# Mutating a nanobody against a PaaI-like thioesterase

The target is the acyl-coenzyme A thioesterase PaaI-like protein from Solirubrobacter.

Target sequence: MRIEDHIVVPLDQTFDARYGLEYLEPTRARVTVTPAVLGADGTVQSGVYAAMAESIASTGTAVEVLPNGFIASGLNNSTHVVGAVREGALEAVATCRARGETEWLWDVEIGPPGGPVSAIATVAIAVRPKRV

Starting nanobody, numbered sequentially rather than by an antibody scheme: QVQLQESGGGLVQPGGSLRLSCAASGFTVSDWYMYWVRQAPGEGREWVSVITSRGGTLYYADSVKGRFTIARDNVKNTLYLLMDSLKSDDTAVYYCAALDFKPKTRTMTFHWGQGTQVTVSS

Co-folded model of the target and the binder:
Amino acid sequence: MRIEDHIVVPLDQTFDARYGLEYLEPTRARVTVTPAVLGADGTVQSGVYAAMAESIASTGTAVEVLPNGFIASGLNNSTHVVGAVREGALEAVATCRARGETEWLWDVEIGPPGGPVSAIATVAIAVRPKRV
Amino acid sequence: QVQLQESGGGLVQPGGSLRLSCAASGFTVSDWYMYWVRQAPGEGREWVSVITSRGGTLYYADSVKGRFTIARDNVKNTLYLLMDSLKSDDTAVYYCAALDFKPKTRTMTFHWGQGTQVTVSS
Repeated sequence: MRIEDHIVVPLDQTFDARYGLEYLEPTRARVTVTPAVLGADGTVQSGVYAAMAESIASTGTAVEVLPNGFIASGLNNSTHVVGAVREGALEAVATCRARGETEWLWDVEIGPPGGPVSAIATVAIAVRPKRV
Repeated sequence: QVQLQESGGGLVQPGGSLRLSCAASGFTVSDWYMYWVRQAPGEGREWVSVITSRGGTLYYADSVKGRFTIARDNVKNTLYLLMDSLKSDDTAVYYCAALDFKPKTRTMTFHWGQGTQVTVSS
């Protein structure tokens, strides 16, 4: 089966756009805290952290593997919320811990810029040859 | 227009040292992710190291950890790879690469130099 990178959905209509993900660098992104990302208790919903982590780990992998004819896709995401955030912004930064032949492993830290970490994630990204 | 030009490659004996340079024009090296990538004959590209726009080193390949250092000089607009304790397995063409990343469109364009040959041989 061929999976090609096509623009099927405009970037401003994607899931990442719906919670307001803004890339700053390939492995660094930001979300402005609005009511759209809050849970009923008035803190950032944990799913937002997981989405941020998945997105920047996938992008960080794609940047390095596409030149060699490989593609990247998410395998696993383990996100732990360790602090409450009610306002301001979230910044996520991904660090690659392992570049395996078929799987890359990323650590992601997320929190207010310049503030304490509010979530940590481990994300596994599959690396597969691009099919013709 | 963005241009990258590598220099400093050559023939060196095992255990030797080299410093590769990558002169950049058309952008400021501190503003973009910068990479060293090598390709040995008959192999795919190996991403040796990356330095971020914020100056942190994100990665060294396991094969070069402890022996290679990526650095940049913002005054000279130049990226460096300092290579120590060279081995025959380090023989490759070394490329400088810069990521032109446009956050709003998530457009990723790599700009590549022409490469510099490093040969580690007795």

All structures and binding outcomes here are computed predictions, with no experiments behind them.

## Design 1: L99Y and F110M

What is the verdict on L99Y with F110M?

Prediction: Detrimental, compared with the starting nanobody, our first reference.

In the binder's CDR3 loop, L99 and F110 both rest against target V63, and F110 also meets target P67. The variant cannot be placed reliably on the target. Disrupted hydrophobic packing is plausible, but either mutation could be responsible, and neither is kept.

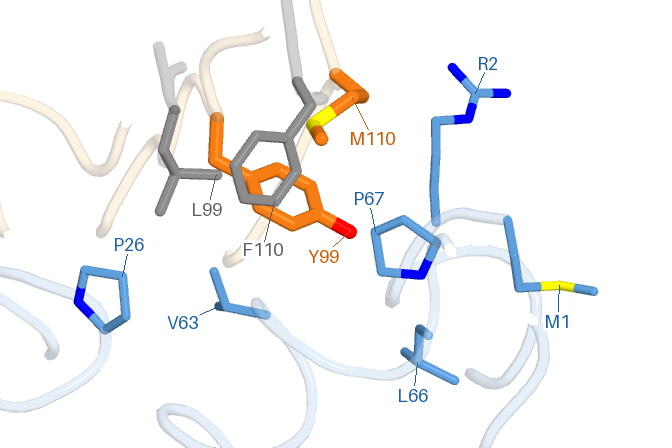
L99Y and F110M near target P26, V63, L66 and P67, with old side chains gray, new ones orange and target residues blue. These views use one predicted model apiece and draw its polar contacts as dashes; a bond that most other predictions lack is treated as absent in the text.

## Design 2: R54Y and F101V

Does R54Y with F101V affect binding?

Prediction: It seems to. Binding weakens, so the reference stays.

R54, in CDR2, touches target E25 and the similarly charged R28, while F101, in CDR3, lies against target Y23, E25 and P26. Tyrosine would remove the charge repulsion, but valine would cover much less surface than a phenyl ring. No dependable pose emerges, and the two effects cannot be separated.

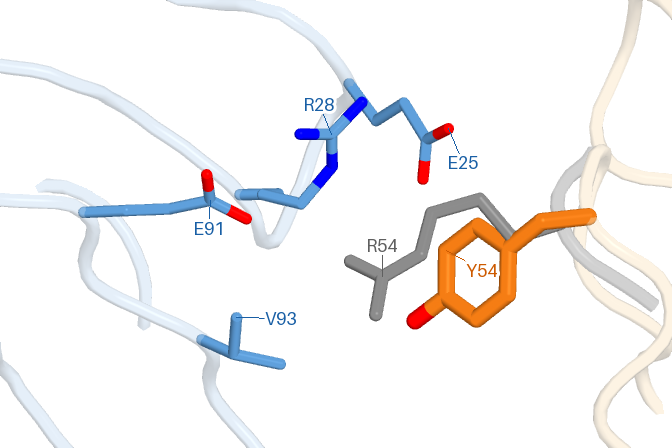
R54Y, overlaid on the reference pose, near target E25, R28, E91 and V93.

## Design 3: Y33H and T105V

Do Y33H and T105V together strengthen or weaken binding?

Prediction: They weaken it, and both are dropped.

Y33, in CDR1, hydrogen-bonds to target E25 and T27 and leans on E25 and P26. In CDR3, T105 only grazes target L11. The shorter histidine might miss those hydrogen bonds, although the variant's placement is too uncertain to tell, and valine could contribute too.

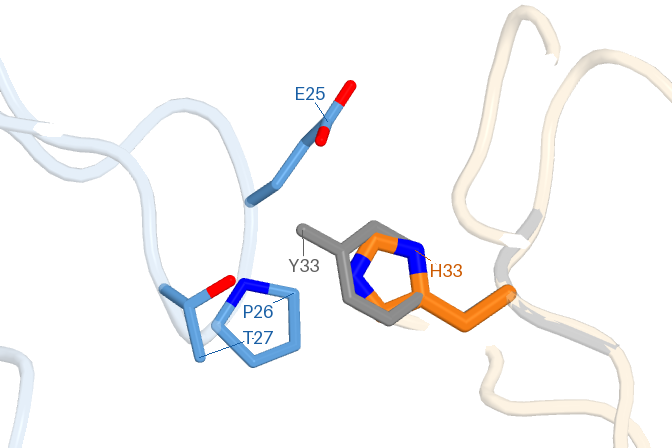
Y33H, overlaid on the reference pose, beside target E25, P26 and T27.

## Design 4: T107I and F110Y

True or false: the variant with T107I and F110Y binds about as well as the reference?

Prediction: False. It binds better and becomes the reference.

Binder Y110 keeps the ring contacts with target V63 and P67 and adds a hydrogen bond to the V63 backbone, something its new hydroxyl makes possible. Also in CDR3, I107 meets target E4, where threonine had no steady partner. Either gain could explain the improvement, which comes despite binder R54 losing its packing against target R28.

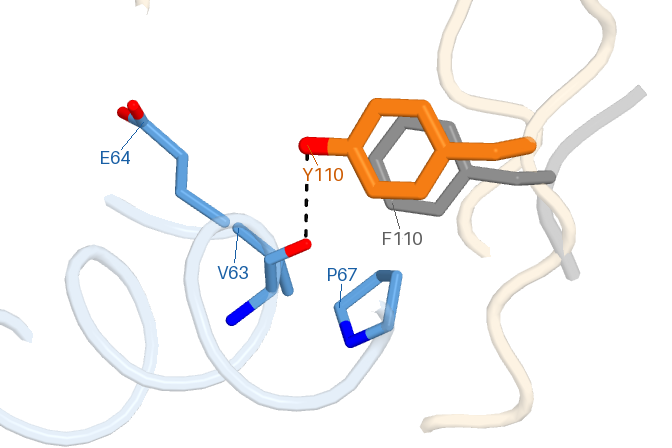
F110Y beside target V63, E64 and P67.

## Design 5: I107Y

Could you say whether I107Y is favorable for binding?

Prediction: Neutral, neither favorable nor harmful.

Tyrosine rests against target E4 just as isoleucine does, suggesting that this contact is not particular about side-chain shape. A backbone hydrogen bond appears between binder framework residue R45 and target N68, without evident benefit. The reference keeps I107.

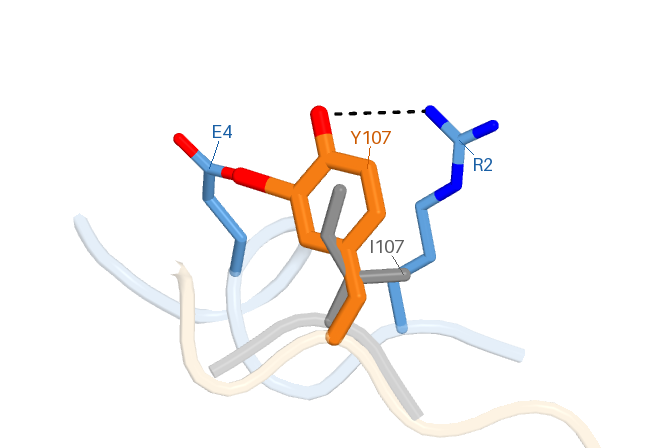
I107Y near target R2 and E4.

## Design 6: R106N

In what direction, if any, does R106N move binding?

Prediction: Sharply downward, so R106 stays.

This CDR3 arginine forms a salt bridge with target D16 and lies against target L11 and Y23. Asparagine has neither the charge nor the reach, which probably explains why the variant finds no convincing pose.

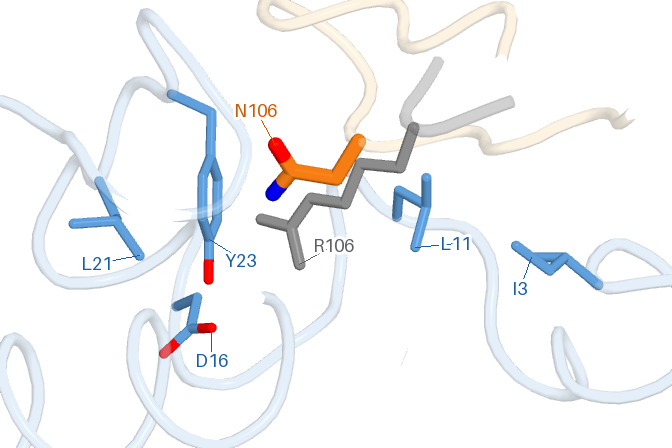
R106N among target L11, D16, L21 and Y23.

## Design 7: F101K

What is the verdict on F101K?

Prediction: Highly detrimental, and the mutation is discarded.

In the reference, binder F101 contacts target Y23, E25, P26 and T59. Lysine could in principle pair with E25, but a flexible, charged chain is probably a poor substitute for a broad, flat ring. The variant has no reliable binding geometry.

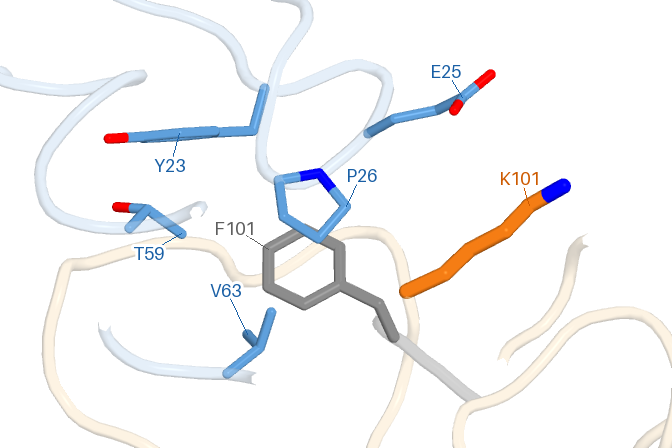
F101K near target Y23, E25, P26 and T59.

## Design 8: Y33Q

Does Y33Q affect binding?

Prediction: It doesn't appear to, and the reference keeps Y33.

Binder Y33 hydrogen-bonds to target E25 and T27 and touches P26, whereas glutamine makes no lasting target contact. Those interactions therefore look dispensable here, perhaps because water satisfies the same polar groups. This also casts doubt on lost hydrogen bonds as the explanation for design 3.

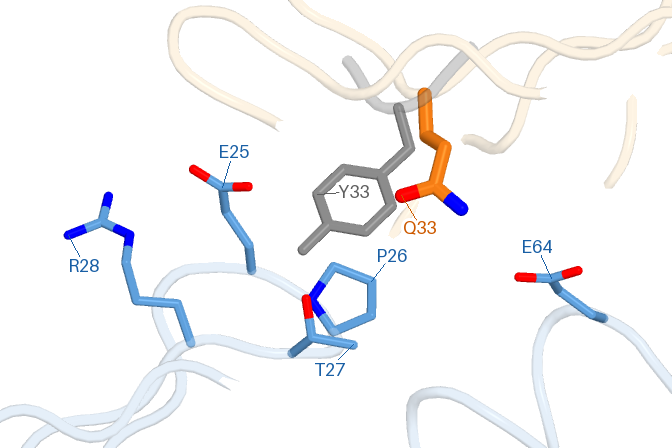
Y33Q near target E25, P26 and T27.

## Design 9: T57S and I107H

Do T57S and I107H together strengthen or weaken binding?

Prediction: They strengthen it, and both join F110Y in the new reference.

In CDR2, T57 brushes target V93 and T95, while the smaller serine has no steady contact. Binder position 107 trades its packing against target E4 for a light touch on target I7 and V8. These sparse contacts do not explain the gain, and neither mutation can take the credit alone.

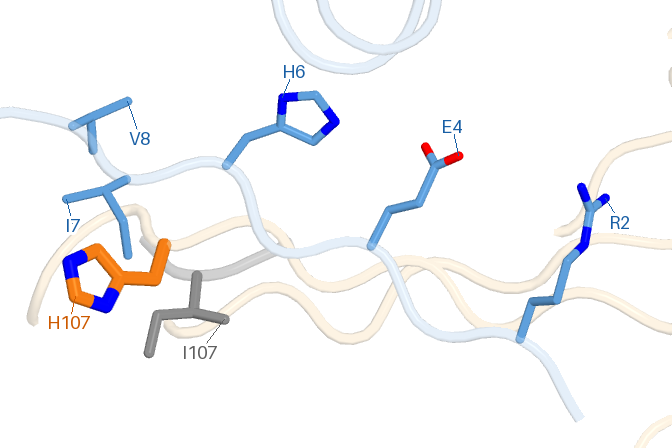
I107H near target E4, H6, I7 and V8.

## Design 10: Y33P and R106H

True or false: the variant with Y33P and R106H binds about as well as the reference?

Prediction: False. It binds far worse and is set aside.

In this reference, binder Y33 sits against target P26 and V63, and binder R106 adds a hydrogen bond with target S55 to its earlier contacts. Histidine, short and mostly neutral, is unlikely to preserve the salt bridge to target D16, while proline may distort CDR1. Without a trustworthy pose, both remain suspects.

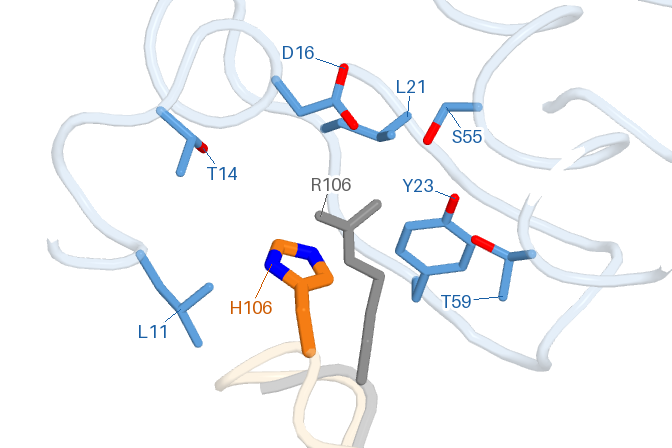
R106H among target L11, D16, Y23 and S55.

## Design 11: R106Y

Could you say whether R106Y is a favorable mutation?

Prediction: No, strongly unfavorable. The reference is unchanged.

Tyrosine offers a ring that might replace arginine's packing against target L11 and Y23, and a hydroxyl that might reach S55, but no positive charge for D16. The variant does not dock convincingly, suggesting that bulk and hydrogen-bonding ability are not enough here.

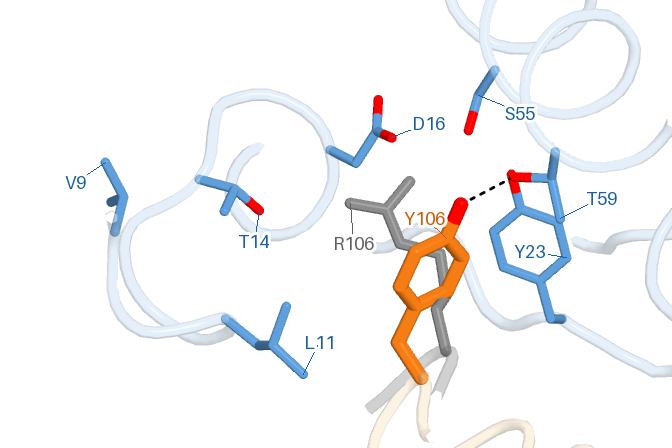
R106Y near target L11, D16, Y23 and S55.

## Design 12: L99Y

Which way, if at all, does L99Y alone move binding?

Prediction: Steeply downward, so L99 is retained.

Binder L99 makes a nonpolar contact with V63 on a target helix. With tyrosine, no clear pose remains, possibly because the larger, polar-tipped ring does not fit. The mutation is harmful by itself in this reference and may also have contributed to the loss in design 1.

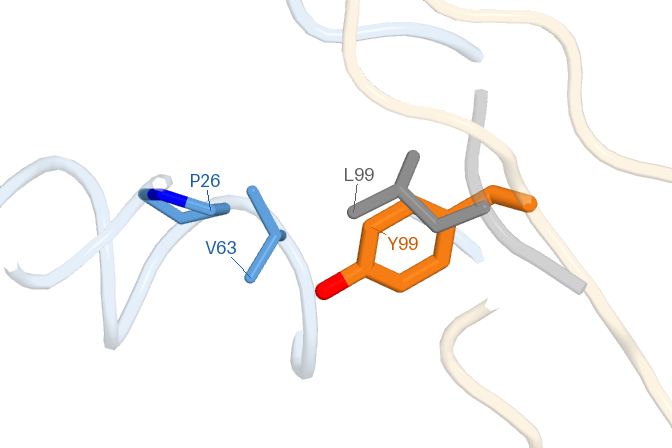
L99Y beside target P26 and V63.

## Design 13: T105I and M108L

What is the verdict on T105I with M108L?

Prediction: Severely detrimental. Neither is carried forward.

Binder T105 skims the target loop from V8 to L11. Binder M108 nestles against target A62 and V63, and its backbone hydrogen-bonds to that of target H6. Branched leucine may fit less well than flexible methionine, or isoleucine may crowd the loop. The variant's uncertain placement leaves both possibilities open.

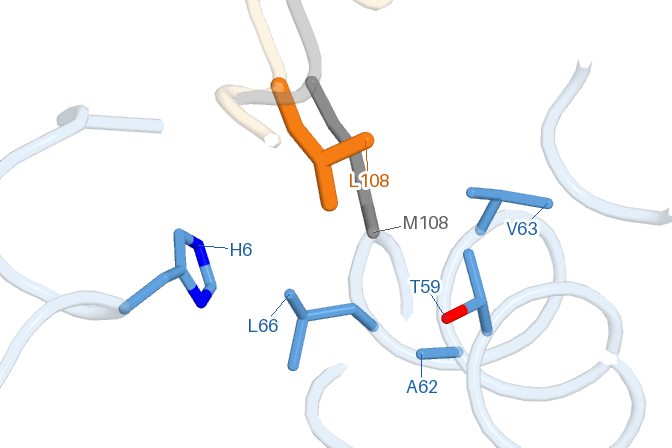
M108L near target H6, A62, V63 and L66.

## Design 14: F101Y

Does F101Y affect binding?

Prediction: It seems to. Binding weakens greatly, so F101 stays.

The binder's ring still meets target E25 and P26 but loses Y23 and T59. The extra hydroxyl may be hard to accommodate, pushing the ring out of place. The same substitution is part of an improvement at binder position 110, so its value seems to depend on the surroundings.

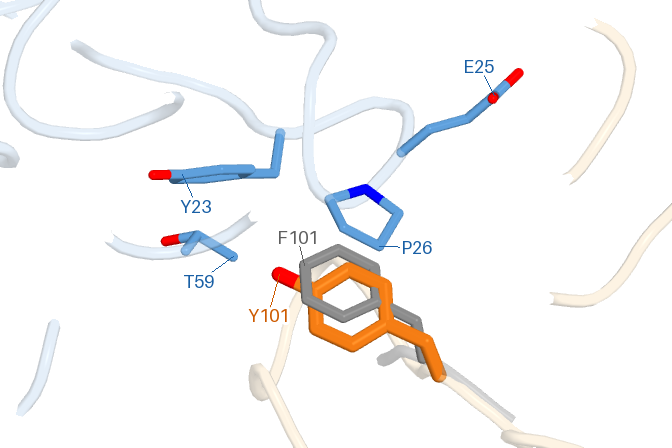
F101Y among target Y23, E25, P26 and T59.

## Design 15: R106F and M108D

Do R106F and M108D together strengthen or weaken binding?

Prediction: They weaken it drastically, and the reference stands.

Phenylalanine cannot reproduce arginine's salt bridge to target D16 or its hydrogen bond to S55. Aspartate would put a charge where methionine meets the target's nonpolar A62 and V63. Either mismatch could account for the lack of a credible pose.

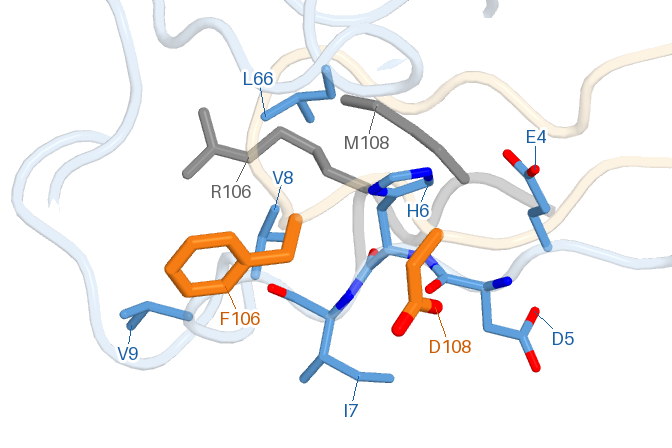
R106F and M108D, overlaid on the reference pose, with target E4 through V9 and L66.

## Design 16: V29F

True or false: the V29F variant and the reference bind about equally?

Prediction: False. The variant binds far worse and is dropped.

Neither residue at this CDR1 position holds a contact with the target, yet the binder's pose shifts. The bulkier ring may disturb the nanobody's own loop packing and alter the interface indirectly.

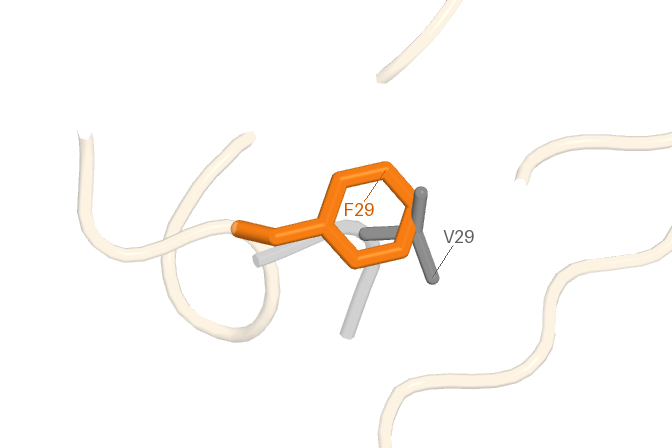
V29F, with no target residue close enough to be drawn.

## Design 17: G55D

Could you say whether G55D is favorable for binding?

Prediction: Yes, favorable. The variant becomes the reference.

Neither glycine nor aspartate at this CDR2 position steadily touches the target, although binder H107 now settles against target I7. Aspartate might restrict the loop's flexibility or offset the charge of neighboring binder R54, but direct contacts do not reveal the cause.

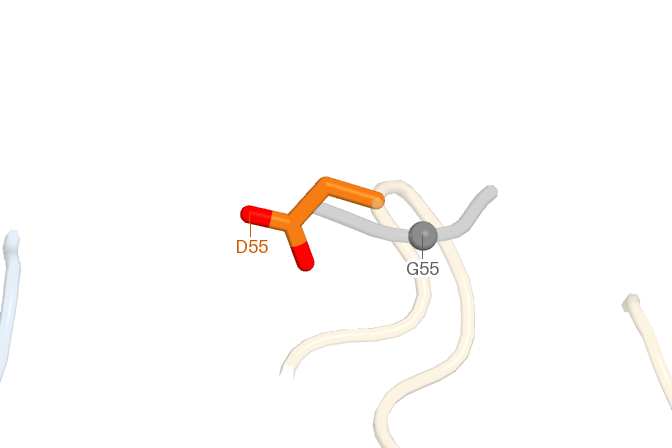
G55D, with no target residue near enough to show.

## The resulting nanobody

Design 17 is the best overall, differing from the start by G55D, T57S, T107H and F110Y. It is predicted to bind far better than the starting nanobody, though confidence in its modeled interface is only moderate.

Final sequence: QVQLQESGGGLVQPGGSLRLSCAASGFTVSDWYMYWVRQAPGEGREWVSVITSRDGSLYYADSVKGRFTIARDNVKNTLYLLMDSLKSDDTAVYYCAALDFKPKTRHMTYHWGQGTQVTVSS

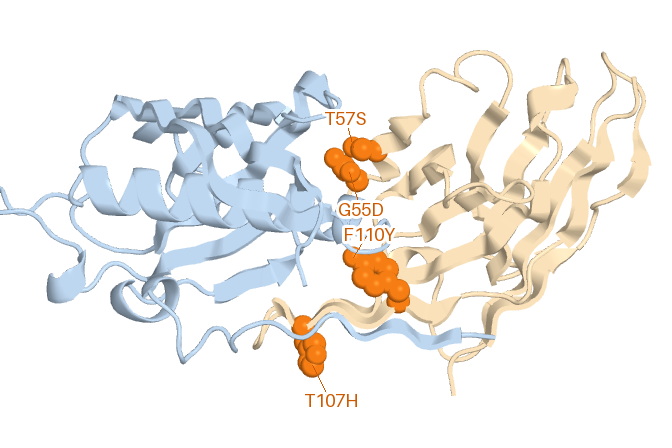
The final complex, with the target pale blue, the binder pale orange and side chains that differ from the start as orange spheres.

## What this target wants from a binder

The predictions favor an interface carried mainly by CDR3. Binder position 106 calls for arginine, long enough to lie along target L11 and Y23 and charged to pair with D16. Position 101 suits an unadorned phenyl ring against target Y23, E25, P26 and T59, and position 99 prefers leucine to tyrosine beside target V63.

Binder M108 and Y110 cover the nonpolar patch around target V63, with Y110 also hydrogen-bonding to its backbone. Methionine and tyrosine look worth keeping there, although both positions are tested only in paired mutations. The backbones of binder M108, Y110 and W112 also pair with those of target H6, E4 and R2, respectively.

There is more freedom at binder positions 33 and 107, where glutamine and tyrosine, respectively, are tolerated. The predictions also favor aspartate at binder position 55, and S57 together with H107. They argue against removing the long, charged side chain at 106, adding charge or a hydroxyl at 101, and introducing a bulky ring at 99 or even at 29, which has no steady contact with the target.